A minibinder against a MaoC-like domain-containing protein

The binder covers a largely helical surface of a MaoC-like domain-containing protein from a Gammaproteobacteria bacterium, together with adjoining loops and a stretch of strand. It is 79 residues long, with four strands followed by two helices. All structures and binding outcomes described here are computed, and none has been measured.

Target sequence: METKVKSIEDVVFGEELPVYLPDTSLKKSAEFASLVGWEGARFSNHEKAKEEGLAGAMMPGILNQAYFSAMIHRWAPNSTLLSIDTIFRAPVIADQEYSMQATVTDIDEDQRIIEIDLIMSNQKKETRVLGTARIGL

Starting binder sequence: MSAADVVAEVVETLPSGLSLRWVRDRETGRVRIELRDPDGRLVASFDPASDDPPPPEAQANARRRLTPERREELRRVFE

A model of the two together, with the target as the first chain:
């Protein structure tokens, strides 16, 4: 059985999406920062970020949102992402390992909309990012 | 081979008029980030799954089109 879903009728309330392991490398953070012209070291240099009081360089929230979208798309490739709202509870420090988990929290078959709760955690299970996505399926 | 490269996207428009778009590849599951100006013109594109950094021409275009105010806005929203 594939873990992917093709239509809303296949979705079960409380279902967990497959765990997603994002690329949280400093290289990716620095590449994005360089592309958009962000100056300063917060996203590209661990030592300078530590001088600013962070545990290291941090991943931009926009990359974390993109990884959540990829996670959803891998599970439901025919879906349309209607909205994604995130709360950045703590910095995601580059070059550390994180996992993304998601759970189906509402299914509206009439509107064909699914709500999904999102969480990004470090290896100690400490929450870094929380979110809610709504998809059409 | 009728793989429609149908892009299911969330468009978020920032106060400056800069818009954000997720471009998804249905077959691979990869997600590319697009930033667009109010006219819909591509300002920047970034693929987190790519091994290659953005090419210099793409960086020059993004830096030309992202004013300091838009760069700071983007940083604040997604920091």
């Amino acid at each position: 059985m594939e873990t992917k879903v093709k239509s809303i009728e296949d979705v079960v309330f409380g279902e967990e999406l497959p765990v997603y392991l994002p690329d949280t490398s400093l290289k990716k953070s620095a590449e994005f920062a360089s592309l958009v012209g962000w100056e300063g070291a917060r996203f590209s240099n661990h030592e300078k970020a530590k001088e600013e009081g962070l545990a290291g360089a941090m991943m931009p929230g926009i990359l974390n949102q993109a990884y959540f979208s990829a996670m959803i798309h891998r599970w439901a490739p025919n879906s349309t992402l209607l909205s994604i709202d995130t709360i950045f509870r703590a910095p995601v420090i580059a070059d550390q390992e994180y996992s993304m988990q998601a759970t189906v929290t509402d299914i509206d078959e009439d509107q064909r909309i699914i709500e999904i709760d999102l969480i990004m955690s470090n290896q100690k299970k400490e929450t870094r990012v929380l979110g809610t996505a709504r998809i059409g399926l | 081979m009728s793989a429609a490269d149908v892009v299911a996207e969330v468009v978020e428009t920032l106060p400056s008029g800069l818009s954000l778009r997720w471009v998804r590849d249905r077959e691979t599951g990869r997600v590319r980030i697009e930033l667009r100006d109010p006219d819909g013109r591509l300002v920047a594109s970034f693929d987190p799954a790519s091994d290659d950094p953005p090419p210099p021409e793409a960086q020059a275009n993004a830096r030309r089109r992202l004013t300091p105010e838009r760069r700071e806005e983007l940083r604040r929203v997604f920091e």

Initially, the binder's strands lie against the target helix bearing Ile62 and Ala66, its Phe46 sits beside target Phe32 and Leu35, and its second helix meets target Trp38 and Phe43. Each mutant is made from, and compared with, the incumbent, the best design so far.

V10F/R24A/F46L is predicted to bind much more weakly. On the binder's fourth strand, Phe46 touches target Glu31, Phe32, Leu35 and Leu63, whereas the smaller leucine reaches only Phe32. Binder Ala24 loses a hydrogen bond to the backbone of target Ser79. These losses plausibly outweigh the new contact between binder Phe10 and target Ile84.

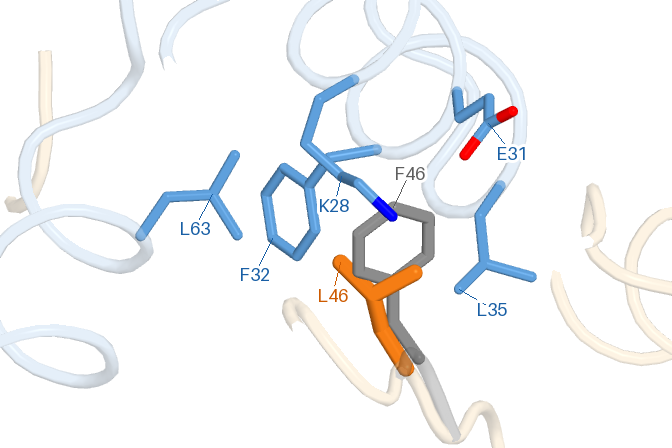
F46L beside target Glu31, Phe32, Leu35 and Leu63, with the old side chain gray, the new one orange and target residues blue. In every panel, a dashed line is a polar contact in that particular model; only those that persist from model to model count as bonds in the text.

R24Y/A49L/D52G is predicted to diminish binding. Tyr24, on the binder's second strand, stays against target His73 but gives up the Ser79 hydrogen bond. In the binder's loop, Leu49 gains contact with target Tyr67, and Gly52, like the aspartate, only grazes target Glu31. The lost bond or glycine's flexibility could be responsible.

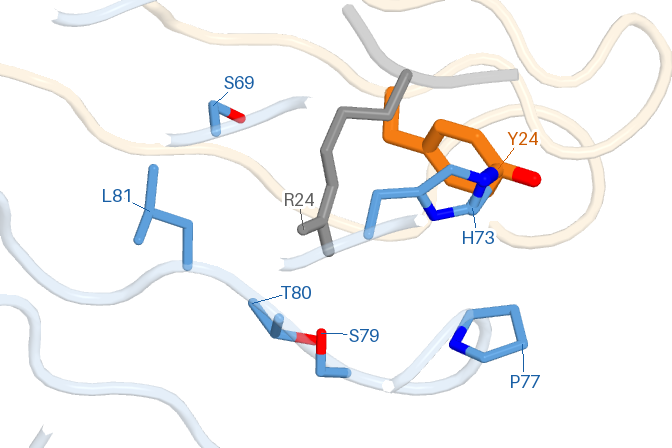
R24Y near target His73, Pro77 and Ser79.

For D25Q/A44V/P53Y, predicted binding is far weaker. The mutant cannot be placed reliably on the target, so its contacts are unknown. In the incumbent, Asp25 hardly reaches target His73, while Ala44 rests on target Leu35 and Pro53 on Glu31. Larger residues may crowd those last two sites.

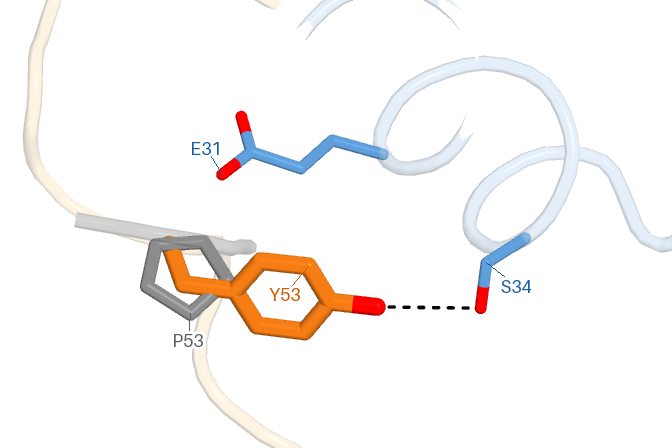
P53Y near target Glu31 and Ser34.

Q59A/E79D is expected to be a weaker binder. Alanine in the binder's first helix loses most of the glutamine's contact with target Leu35. At the binder's C-terminus, aspartate keeps the salt bridge to target Arg42 but no longer touches Phe43 or Met58. Both shorter side chains thus cover less hydrophobic surface, a likely cost.

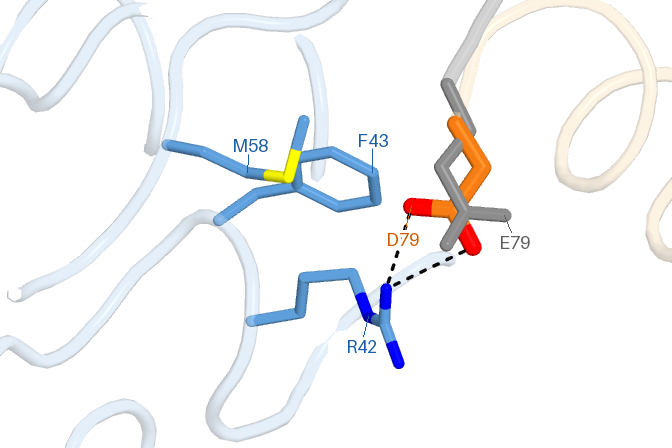
E79D with target Arg42, Phe43 and Met58.

D5N/L20V/R24Y is predicted to bind more tightly and becomes the incumbent. Binder Tyr24 now lies against target His73 and Pro77 and hydrogen-bonds to the His73 backbone. Binder Val20 retreats from target Ile62, whose backbone gains a hydrogen bond with binder Phe78, and position 5 makes no lasting contact before or after. A flat ring suits histidine and proline, but R24Y also appeared in a losing mutant, so its value may depend on the accompanying mutations.

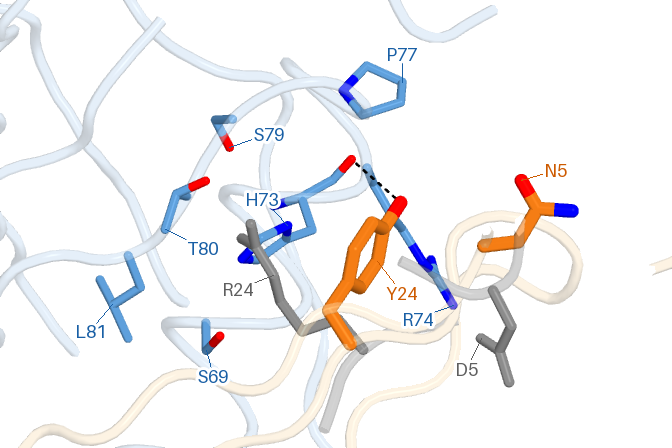
R24Y and D5N, with target His73, Arg74, Pro77 and Ser79.

S45A/N61L is predicted to boost binding, and both mutations are carried forward. Binder position 45 only brushes target Leu35 as either residue, and position 61 stays clear of the target. Elsewhere, binder Arg71 gains a hydrogen bond to the backbone of target Val36. Leucine may stabilize the binder's first helix, but direct contacts do not explain the gain.

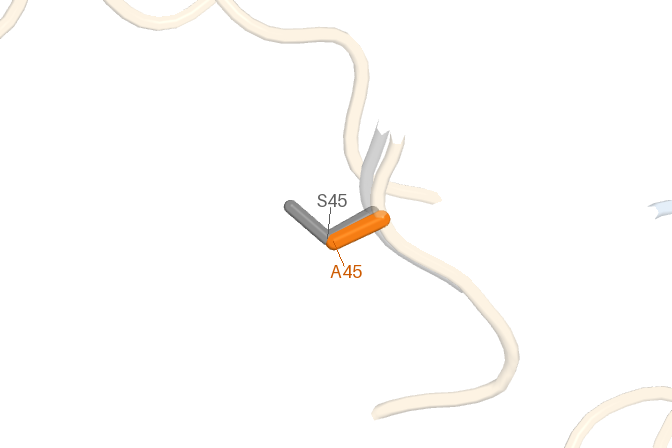
S45A, with no target residue near enough to be drawn.

A58I/Q59R is expected to be a much weaker binder, and no dependable complex emerges. In the incumbent, both positions lie in the first helix, just touching target Leu35, with Gln59 also near target Ser34. The β-branched isoleucine may suit this helix poorly, although the pair does not separate the two effects.

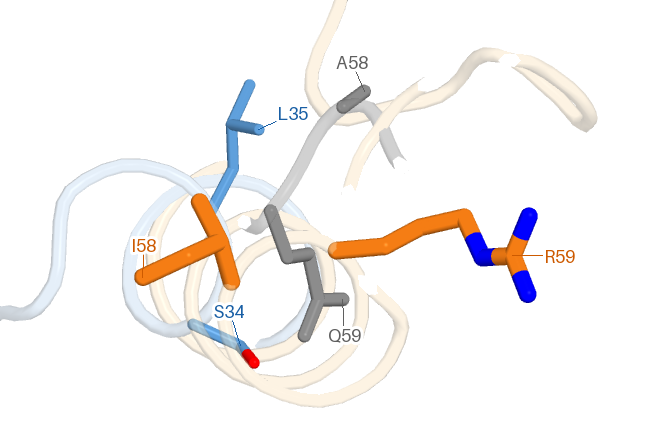
Q59R and A58I near target Ser34 and Leu35, with the mutant overlaid on the earlier design's pose.

E27D/D52G/A58I is also predicted to be strongly deleterious, again leaving the binder's position uncertain. The incumbent's Glu27 has no persistent contact, and Asp52 and Ala58 only skim target Glu31 and Leu35, respectively. A58I is shared with the previous mutant and D52G with an earlier loser, so either could be disturbing the binder's shape.

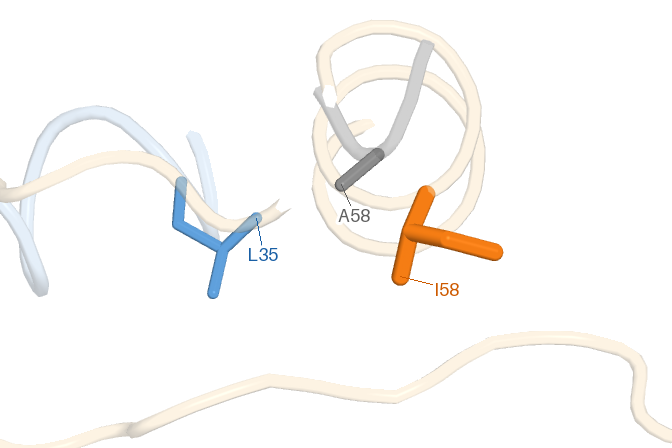
A58I beside target Leu35, with the mutant overlaid on the earlier design's pose.

With A44L/D52E/F78W, predicted binding is weaker. Binder Leu44 adds target Val36 to its Leu35 contact, and Glu52 drifts from target Glu31. Trp78, in the binder's second helix, preserves the backbone hydrogen bond to target Gly61 and adds packing there. However, binder Val31 loses target Ala66 and binder Glu79 loses target Phe43, suggesting that the extra bulk displaces neighbouring contacts.

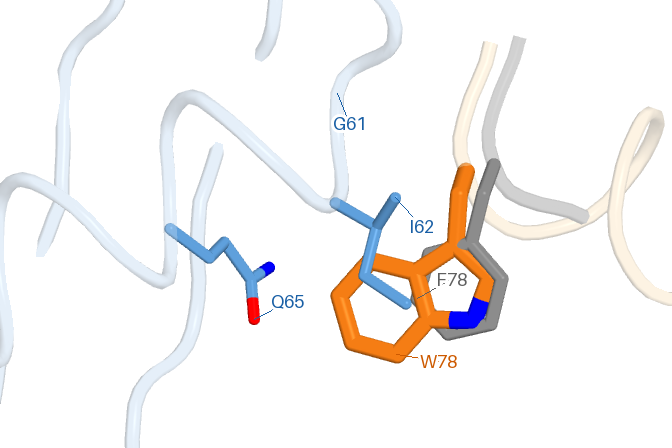
F78W against target Gly61, Ile62 and Gln65.

P48V/R75I is predicted to diminish binding sharply. Binder Val48 retains proline's backbone hydrogen bond to target Lys28 and its contact with Tyr67, while binder Ile75, like arginine, rests on target Trp38. The losses lie elsewhere, between binder Ile33 and target Leu63, and between binder Glu79 and target Phe43. These hardly explain so large a decline, to which lost loop rigidity may contribute.

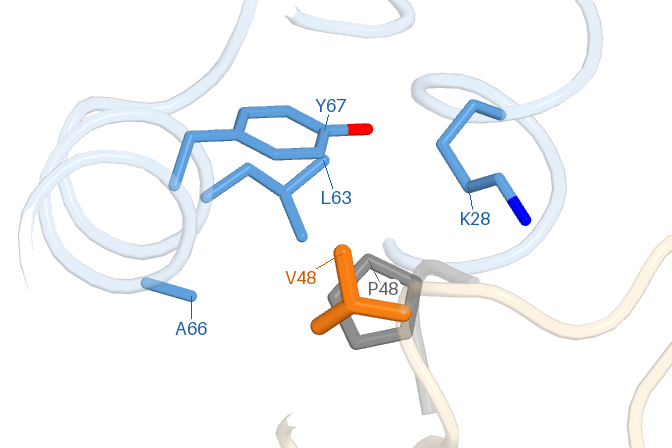
P48V among target Lys28, Leu63, Ala66 and Tyr67.

A8W/A62F/E79Q is predicted to bind far more weakly and has no trustworthy placement. The incumbent's Ala8 lies off the interface, but its Ala62 sits against target Leu35, where phenylalanine may not fit. Neutral glutamine at binder position 79 also cannot reproduce the side-chain salt bridge to target Arg42.

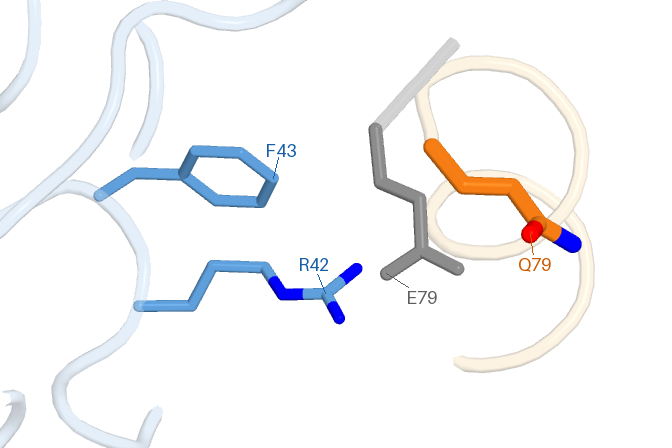
E79Q beside target Arg42 and Phe43.

A8K/P48N/E79A is likewise expected to be a much weaker binder, with its binding mode unresolved. It replaces the binder's loop proline beside target Lys28 and Tyr67 and removes the acid facing target Arg42. Both positions have featured in earlier losses, making them likelier causes than the noncontacting position 8.

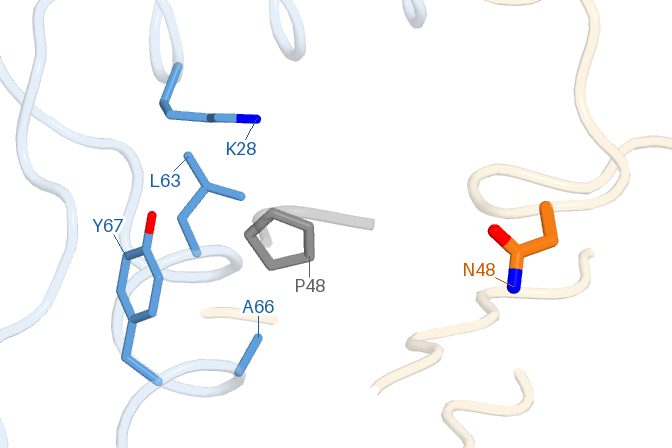
P48N near target Lys28 and Tyr67, with the mutant overlaid on the earlier design's pose.

Predicted binding is much weaker for E9F/F46Y. Binder position 9 loses only a faint contact with target Leu81, but Tyr46 keeps none of phenylalanine's contacts with target Glu31, Phe32, Leu35 and Leu63. Binder Pro53 also leaves target Glu31. Together with the leucine mutant, this suggests a pocket that suits a full aromatic ring but cannot accommodate an added hydroxyl.

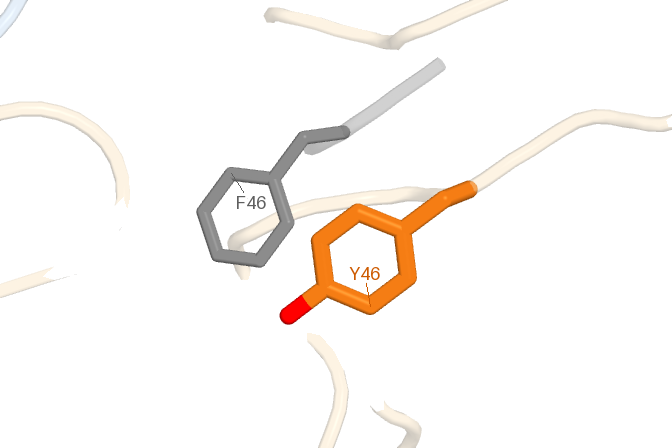
F46Y, with the old binder overlaid on the new pose and no target residue close enough to be drawn.

Y24L/A44W is predicted to be highly deleterious. Binder Leu24 still touches target His73, and Trp44 extends from target Leu35 to Phe32 and Val36. Meanwhile, binder Ile33, Asp51 and Ala62 lose their contacts with target Leu63, Lys27 and Leu35, respectively. Tryptophan may wedge the surfaces apart, consistent with the other enlargements at position 44, though none is tested alone.

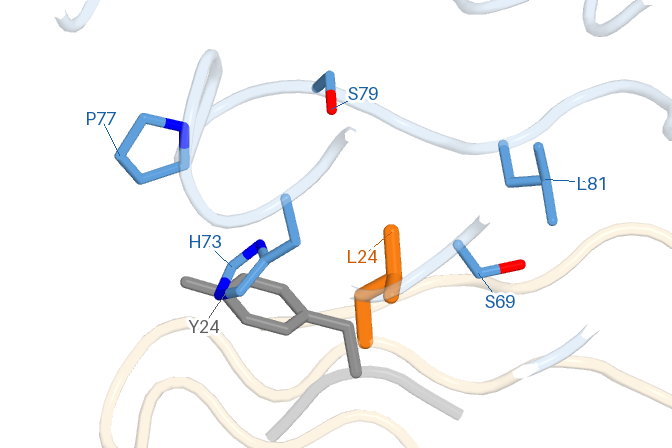
Y24L near target His73, Pro77 and Ser79.

W22L/Q59R is predicted to bind more tightly and replaces the incumbent. On the binder's second strand, Leu22 keeps target Ala66 but gives up tryptophan's contacts with Ile62 and Gln65. Binder Arg59 settles against target Ser34. Binder Val11 now reaches target Ile84, while binder Tyr24 and Arg26 gain hydrogen bonds to the backbones of target Pro77 and Asn78, respectively. The smaller leucine may let the sheet sit closer. The tolerance of Q59R here also points to A58I as the problem in their earlier pairing.

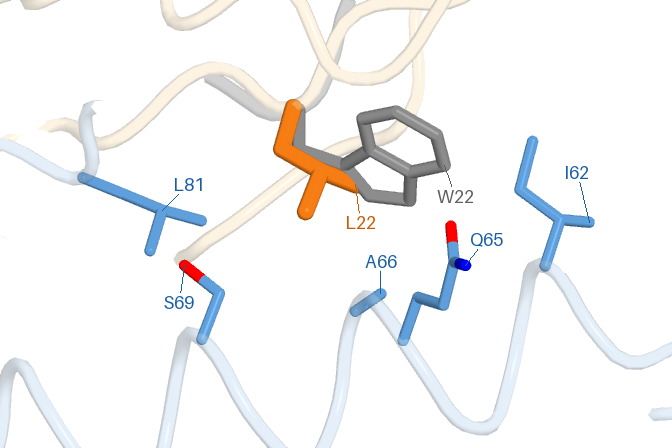
W22L facing target Ile62, Gln65 and Ala66.

D47R/R75L is predicted to diminish binding greatly. Binder Leu75 keeps the contacts with target Trp38 and Phe43 and removes a positive charge near target Arg42, which might have seemed helpful. Binder Arg47, however, loses aspartate's slight contact with target Lys28 and may be repelled by it. Binder Glu9, Val11 and Tyr24 also lose packing against target Thr80, Ile84 and Pro77, respectively, so the whole sheet may shift.

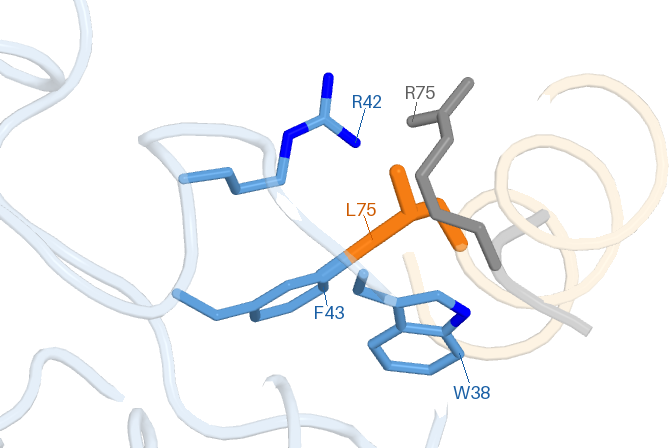
R75L with target Trp38, Arg42 and Phe43.

The best design overall is therefore D5N/L20V/W22L/R24Y/S45A/Q59R/N61L. It forms a confidently modelled interface and is predicted to bind much more tightly than the starting binder.

Final binder sequence: MSAANVVAEVVETLPSGLSVRLVYDRETGRVRIELRDPDGRLVAAFDPASDDPPPPEARALARRRLTPERREELRRVFE

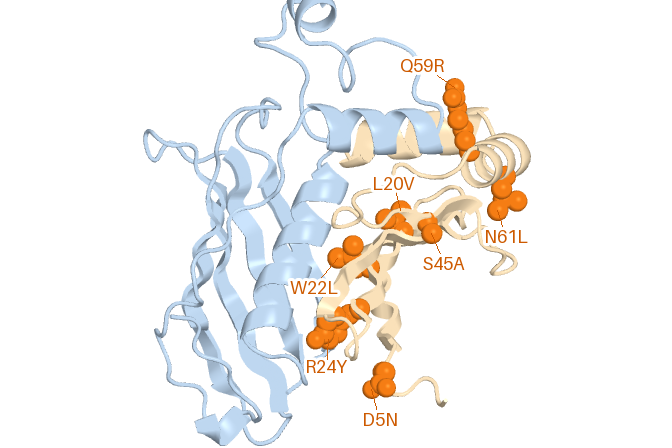
The final complex, with the target pale blue, the binder pale orange and side chains that differ from the start as orange spheres.

Because every mutant combines mutations, the preferences of single positions remain inferences. The predictions favor a hydrophobic centre, with binder Phe46 in the pocket of target Phe32, Leu35 and Leu63, small alanines at 44 and 62 against target Leu35, and aliphatic residues at 20, 22, 31 and 33 along the helix bearing target Ile62 and Ala66. On one flank, they favor binder Tyr24 against target His73 and Pro77, with Arg26 bonding to the nearby target backbone. On the other, they favor binder Arg71, Leu74 and Arg75 around target Trp38, Phe78 at target Gly61, and the reach and charge of Glu79 at target Arg42. The binder's loop beside target Lys28 fares best with Pro48 retained.

The predictions disfavor bulk at binder positions 44, 58 and 62, leucine or tyrosine at 46, aliphatic replacements for Arg75, and a shortened or neutral residue at 79. On this surface, a close fit across the whole binder appears to matter more than extra contacts from a single large side chain.